# Fitting a nanobody to a toxin-antitoxin protein

How do you grip a surface where acidic side chains, small polar groups and oily patches lie side by side? A binder has to cover the hydrophobic parts while offering partners to any polar groups it takes away from water. That is the problem posed by our target, a toxin-antitoxin system protein from Campylobacterota.

Target sequence: MKRFDEWNDLKKDLDEKEEFVIPKEREVYWASIGENIGYEQNGKGGSFSRPVLIVKKYSKNMFFGVPLSTQIKEGSFFYNFTFLDETSNALIVQSRLFDAKRLENRLGMISEEDFENIKGKIKVLLGM

Starting nanobody: ELQLVESGGGLVQAGGSLTVSCAASGSSFGVVPTGWSRQAPGKERELVAEIKRNGRLNYADTVKGRFTISRDNAKNTLYLQMNSLKPEDTAMYYCAAKGIFSDDDGGYQYWGQGTQVTVSG

In silico complex, binder last:
Amino acid sequence: MKRFDEWNDLKKDLDEKEEFVIPKEREVYWASIGENIGYEQNGKGGSFSRPVLIVKKYSKNMFFGVPLSTQIKEGSFFYNFTFLDETSNALIVQSRLFDAKRLENRLGMISEEDFENIKGKIKVLLGM
Amino acid sequence: ELQLVESGGGLVQAGGSLTVSCAASGSSFGVVPTGWSRQAPGKERELVAEIKRNGRLNYADTVKGRFTISRDNAKNTLYLQMNSLKPEDTAMYYCAAKGIFSDDDGGYQYWGQGTQVTVSG
Repeated sequence: MKRFDEWNDLKKDLDEKEEFVIPKEREVYWASIGENIGYEQNGKGGSFSRPVLIVKKYSKNMFFGVPLSTQIKEGSFFYNFTFLDETSNALIVQSRLFDAKRLENRLGMISEEDFENIKGKIKVLLGM
Repeated sequence: ELQLVESGGGLVQAGGSLTVSCAASGSSFGVVPTGWSRQAPGKERELVAEIKRNGRLNYADTVKGRFTISRDNAKNTLYLQMNSLKPEDTAMYYCAAKGIFSDDDGGYQYWGQGTQVTVSG
């Protein structure tokens, strides 16, 4: 059962935030991504969060991000890598715009090689 | 992969103090939730103290005010300072950590071997 009403309460709080992290490319943050529809990626726990890689900073308020997972999967929707000595998977197909107000704790920065590979997979997936 | 090794256990008199340590190896230690659990003979393992993802500290009611958890990221070491020890604190103490991708309902993924604390009274 999805927790839409509970997420709605947190969403209101997030929208009212006055101070928030300024996105930086190649960094990974826990981010409140919420309770979403169908196959869209959900967050977990009380903060509805999942690690998200910042791919492109549009402004202090907006960035394009890729949610991360521990499950190894193959194919154009995914990119497997190691981050902070743990097995990681970038959910390429779940890439989207996020507001910086969603950002919580910083986890670190991925390697330049993995970052370029992830950007390449996004480009291919979009037909570019 | 995060590896955890506890040390500092031993025999101590009731009312005494003891600090147990957990040496961690791995690059995620400073950014993941970590904590101490204990298991007494014939009992279930229980979480006694933890450092949450946001740095907030949480303690079991049975140890609140007596135990202090802390982490030194420069040394990759987790500590549990135990004061005013009671015989009921006798247990194997385990260091634990979550993975960097663990959801908030996920259990601890990484465990040490444990260090024995025995409180005689």

All structures and outcomes here are computed predictions, with no assay behind them. Numbering is sequential along each chain, without an antibody scheme. Each round makes one swap in the working design, the best nanobody so far, whose binding loops are CDR1, CDR2 and CDR3.

## Round 1: Arg53Asn

Q: Is Arg53Asn expected to increase affinity?

A: No; a large decrease is expected. In CDR2, Arg53 rests against the target's Trp30, hydrogen bonds to its Ser47 and forms a salt bridge with its Glu104. Asparagine is shorter and uncharged, which may explain why the variant has no reliable binding position. Arginine stays.

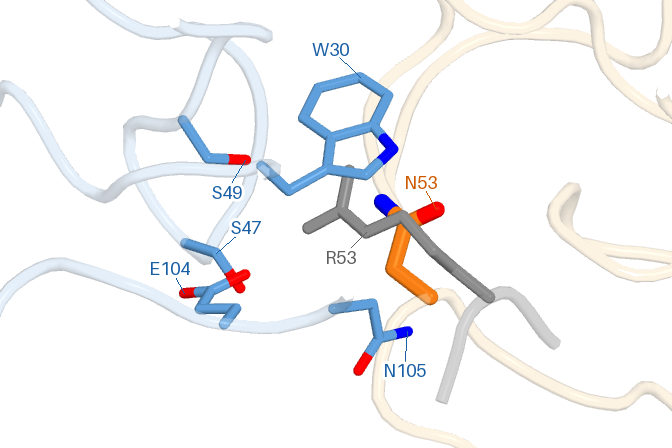
Arg53Asn near target Trp30, Ser47 and Glu104, with the old side chain gray, the new one orange and target residues blue. In every panel, a dashed line is a polar contact in that particular model; the text counts only contacts that most of the models share.

## Round 2: Tyr110Leu

Q: Is Tyr110Leu worth synthesizing for tighter binding?

A: Probably not; predicted binding looks unchanged. Tyr110 in CDR3 lies against the target's Glu86 and hydrogen bonds to it, whereas leucine makes no lasting contact. Those interactions appear dispensable, though the working design keeps tyrosine.

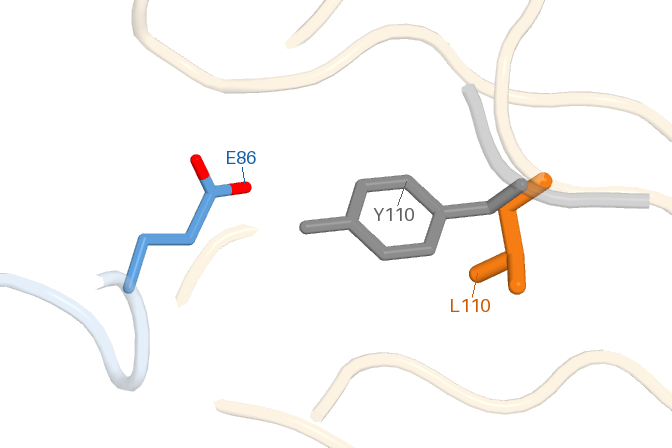
Tyr110Leu beside target Glu86.

## Round 3: Asp104Gln

Q: Does binding go down after Asp104Gln?

A: No, it is predicted to stay level. Neither side chain at this CDR3 position steadily engages the target. The binder's Ile100 loses its backbone hydrogen bond to target Glu86 at no apparent cost, and the swap is set aside.

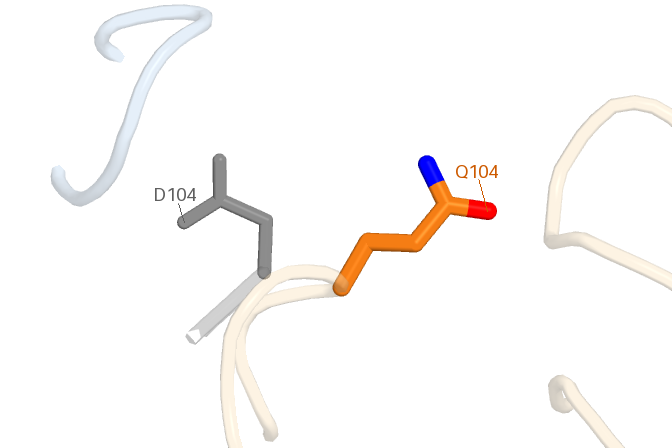
Asp104Gln, with the old binder overlaid on the new pose and no target residue near enough to draw.

## Round 4: Arg53Lys

Q: Is Arg53Lys favourable or unfavourable for binding?

A: Unfavourable, the prediction says. Lysine keeps the contact with target Trp30 and the salt bridge to Glu104, but trades the hydrogen bond to target Ser47 for one to Ser49 and a backbone bond with Asn105. Positive charge alone seems insufficient; arginine's broad, flat tip may fit better, and it stays.

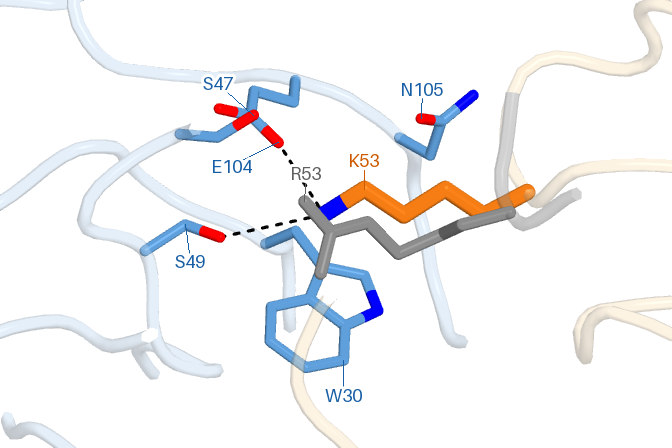
Arg53Lys among target Trp30, Ser47, Ser49, Glu104 and Asn105.

## Round 5: Arg53Glu

Q: What is the binding outcome of Arg53Glu?

A: Severely impaired binding is predicted, and the nanobody cannot be placed with confidence. Glutamate would bring a negative charge toward the target's Glu104, plausibly turning arginine's salt bridge into repulsion. The swap is dropped.

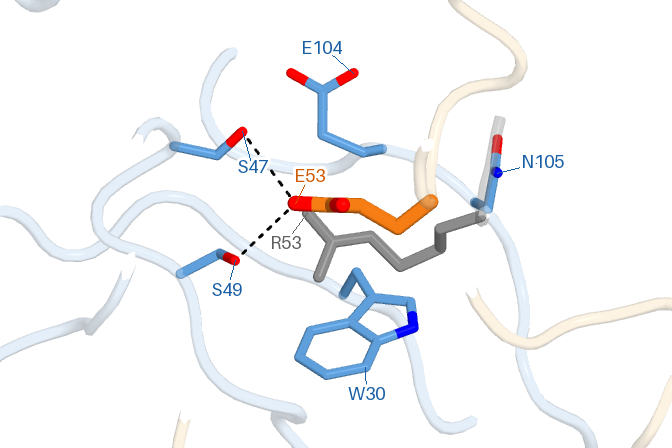
Arg53Glu with target Trp30, Ser47 and Glu104.

## Round 6: Asn54Ser

Q: Where does Asn54Ser belong: stronger binder, weaker binder or no change?

A: No change, as modelled. Asparagine at this CDR2 position only grazes the target's Asn105, and serine does the same. Exchanging small polar groups at the rim seems to matter little, and asparagine remains.

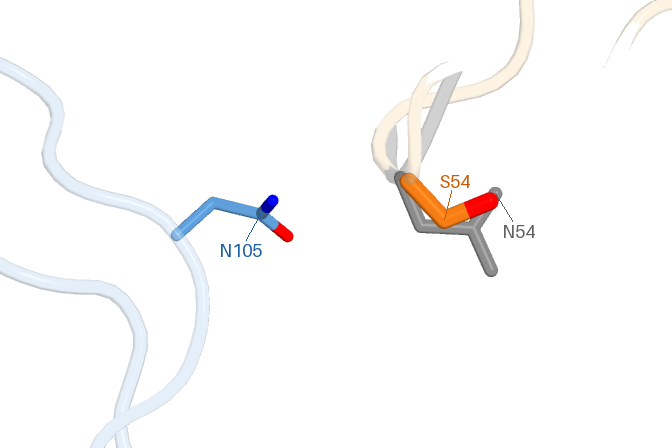
Asn54Ser next to target Asn105.

## Round 7: Ser27Met

Q: Should we expect Ser27Met to raise affinity?

A: No; a steep drop is expected. Ser27 in CDR1 nestles against the target's Leu84 and hydrogen bonds to its Asp85 through both backbone and side chain. With methionine, no trustworthy complex emerges. The missing hydroxyl, the added bulk or both could be responsible. Serine stays.

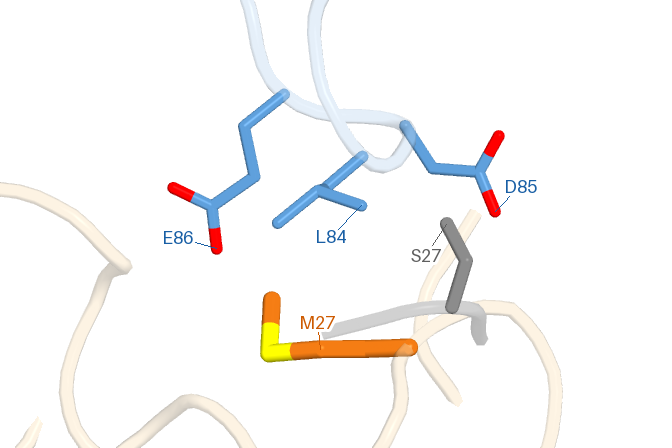
Ser27Met overlaid on the earlier design's pose, with target Leu84, Asp85 and Glu86.

## Round 8: Asp104Asn

Q: If tighter binding is the goal, is Asp104Asn worth making?

A: Probably not; computed binding is about the same. Asparagine removes the charge and, like aspartate, finds no steady partner. The binder's Arg53 gains a backbone hydrogen bond with target Asn105 without evident benefit. Aspartate is kept.

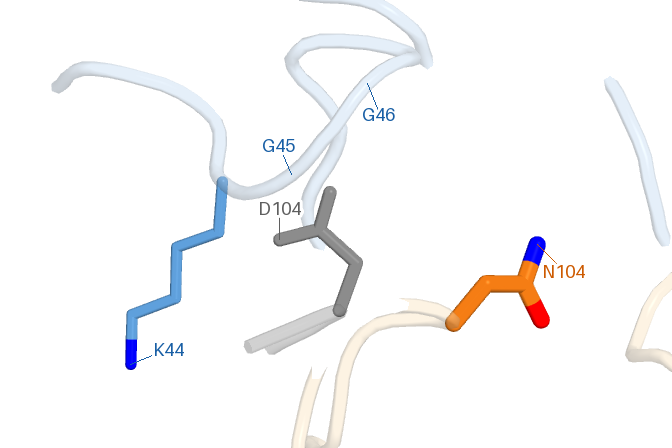
Asp104Asn near target Lys44, Gly45 and Gly46.

## Round 9: Asn54His

Q: Does Asn54His lower binding?

A: No, predicted binding holds level. Where asparagine brushes target Asn105, histidine leans on target Glu104 and hydrogen bonds to it. The binder's Arg53 meanwhile loses its bond to target Ser47, so gain and loss may cancel. The working design is unchanged.

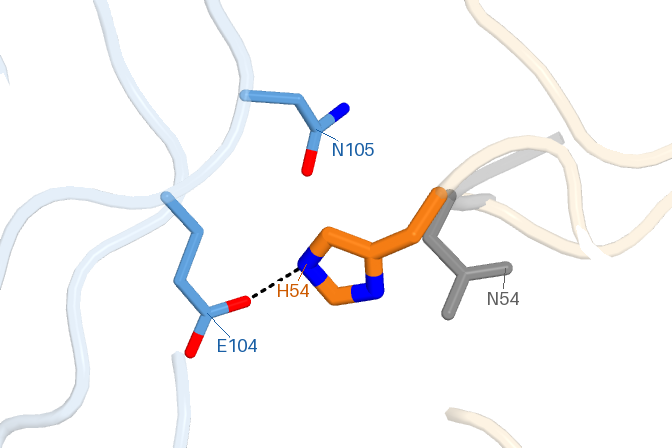
Asn54His beside target Glu104 and Asn105.

## Round 10: Arg53Val

Q: Is Arg53Val favourable or unfavourable?

A: Strongly unfavourable in the prediction, with no dependable binding geometry. Short, branched and nonpolar, valine cannot replace arginine's bonds to target Ser47 and Glu104, and probably lacks the reach to cover Trp30. Arginine again stays.

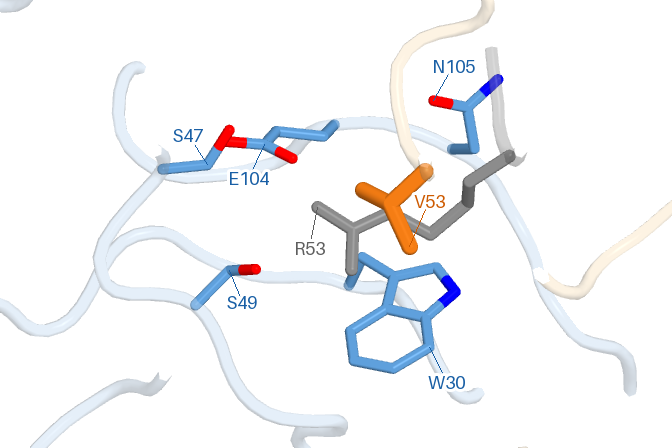
Arg53Val with target Trp30, Ser47 and Glu104.

## Round 11: Ser102Phe

Q: How would you characterise the outcome of Ser102Phe?

A: Impaired binding, as computed. Both side chains at this CDR3 position merely skim the target's Trp30, and the binder's Arg53 even gains a backbone hydrogen bond with target Asn105. The contacts do not explain the decline. Serine is retained.

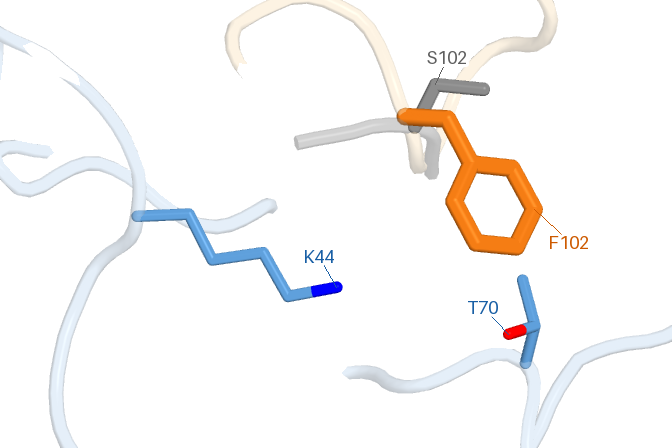
Ser102Phe near target Lys44 and Thr70.

## Round 12: Gly99Tyr

Q: Does Gly99Tyr give a stronger binder, a weaker binder or no change?

A: No change is predicted. Like glycine, tyrosine at this CDR3 position hardly meets the target's Glu86. Elsewhere, binder Ser28 and Arg53 gain hydrogen bonds to target Glu86 and Ser49 respectively, and binder Phe101 reaches target Phe83. Extra contacts need not make a better design, and glycine stays.

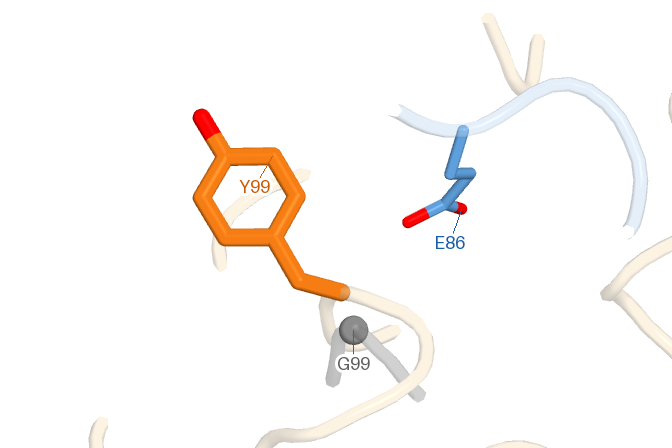
Gly99Tyr beside target Glu86.

## Round 13: Ile100Lys

Q: Is Ile100Lys expected to increase affinity?

A: No; a decrease is expected. Ile100 in CDR3 sits against the target's Phe83, Leu84 and Glu86, with a backbone hydrogen bond to the last. Lysine keeps that packing but exchanges the bond for a salt bridge to Glu86 and hydrogen bonds to target Ser88 and the Thr87 backbone.

Binder Ser28 and Phe101 also gain packing, while Arg53 loses its bond to target Ser47. That loss, or the cost of stripping water from a charge beside oily residues, may outweigh the gains. Isoleucine stays.

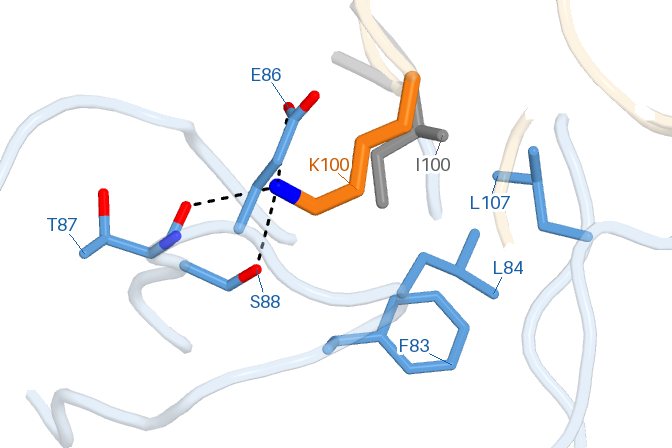
Ile100Lys among target Phe83, Leu84, Glu86, Thr87 and Ser88.

## Round 14: Phe101Tyr

Q: Is Phe101Tyr worth synthesizing for tighter binding?

A: Yes, likely worth it, since predicted binding improves. Phe101 in CDR3 fits against the target's Pro51, Leu68, Ser69, Thr70 and Ser88. Tyrosine preserves all of this and adds a hydrogen bond to Ser88. Its hydroxyl apparently suits this partly polar pocket, and Tyr101 joins the working design.

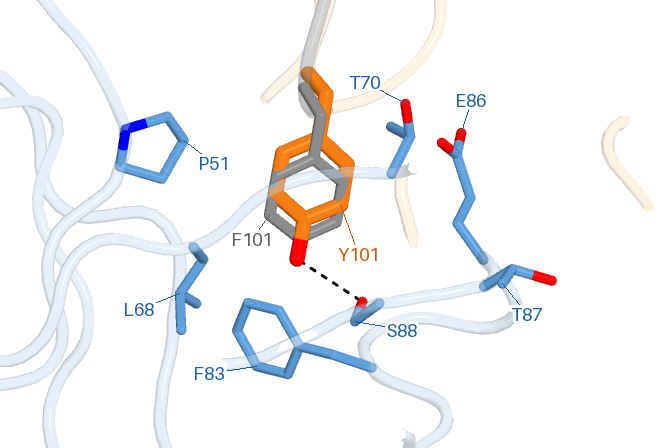
Phe101Tyr with target Pro51, Leu68, Thr70 and Ser88.

## Round 15: Asp103Ser

Q: Does binding go down after Asp103Ser?

A: No, it is predicted to go up instead. In the working design, Asp103 of CDR3 only brushes the target's Trp30, Lys44 and Gly45, while serine settles against Lys44.

Binder Arg53 gains a hydrogen bond to target Ser49, and binder Asp104 gains one to the target's Gly46 backbone. Binder Ile100 reaches target Leu107 but loses its backbone bond to Glu86. A smaller, neutral residue may let the loop seat better. Ser103 is carried forward with Tyr101.

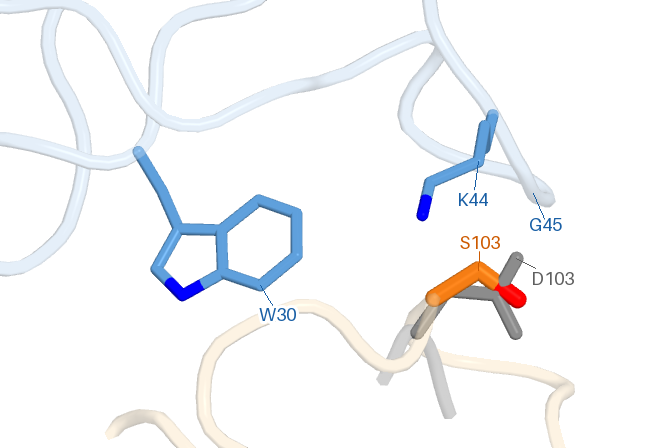
Asp103Ser near target Trp30, Lys44 and Gly45.

## Round 16: Gly26His

Q: Is Gly26His favourable or unfavourable for binding?

A: Favourable, as modelled. Gly26 in CDR1 scarcely reaches the target's Asp85. Histidine hydrogen bonds to that residue's backbone and lies against both it and Glu86.

Nearby, binder Ser28 gains a backbone-to-backbone hydrogen bond with target Leu84, plus packing and a hydrogen bond with Glu86. Binder Arg53, Ile100 and Ser103 lose packing against target Asn105, Leu84 and Lys44 respectively, but the closer fit of CDR1 seems to outweigh this. His26 is kept.

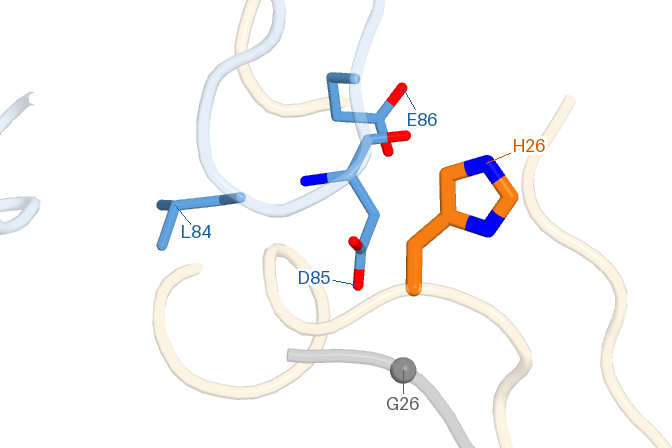
Gly26His beside target Leu84, Asp85 and Glu86.

## Gly26His/Phe101Tyr/Asp103Ser

The best design of the series carries Gly26His/Phe101Tyr/Asp103Ser. It ranks far above the start, and its interface is predicted with confidence.

Final nanobody: ELQLVESGGGLVQAGGSLTVSCAASHSSFGVVPTGWSRQAPGKERELVAEIKRNGRLNYADTVKGRFTISRDNAKNTLYLQMNSLKPEDTAMYYCAAKGIYSSDDGGYQYWGQGTQVTVSG

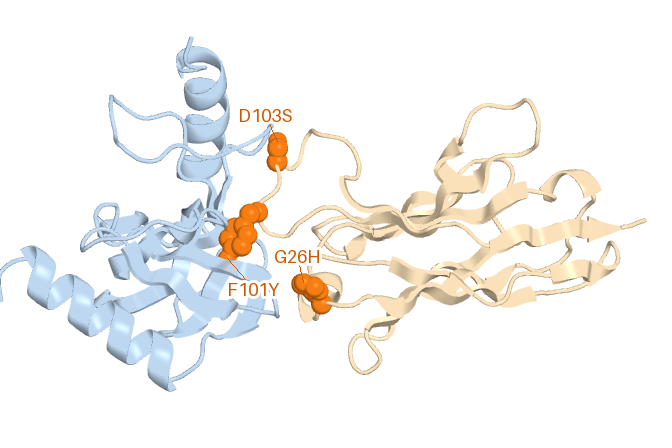
The whole final complex, with the target pale blue, the binder pale orange and the Gly26His/Phe101Tyr/Asp103Ser side chains as orange spheres.

## What this target wants from a binder

The predictions favour arginine at binder position 53, where it covers target Trp30 and bonds to Ser47, Ser49 and Glu104. Even lysine falls short. In CDR1, they favour Ser27 flanked by His26 and Ser28, supplying hydrogen bonds along the target's Leu84 to Glu86 stretch.

In CDR3, they favour hydrophobic Ile100 against target Phe83, and Tyr101, whose ring covers target Pro51 and Leu68 while its hydroxyl can bond to Ser88. Small, neutral Ser103 suits the target's glycine-rich loop, bonding to the Gly45 backbone in the final model. The swaps tried at binder positions 54, 99, 104 and 110 make little difference, although Asp104 engages that same target loop only later and may then be less tolerant.

The choices to avoid, by these predictions, are replacing Arg53, putting bulky methionine or phenylalanine in place of Ser27 or Ser102 respectively, and introducing lysine at position 100, however attractive its salt bridge looks.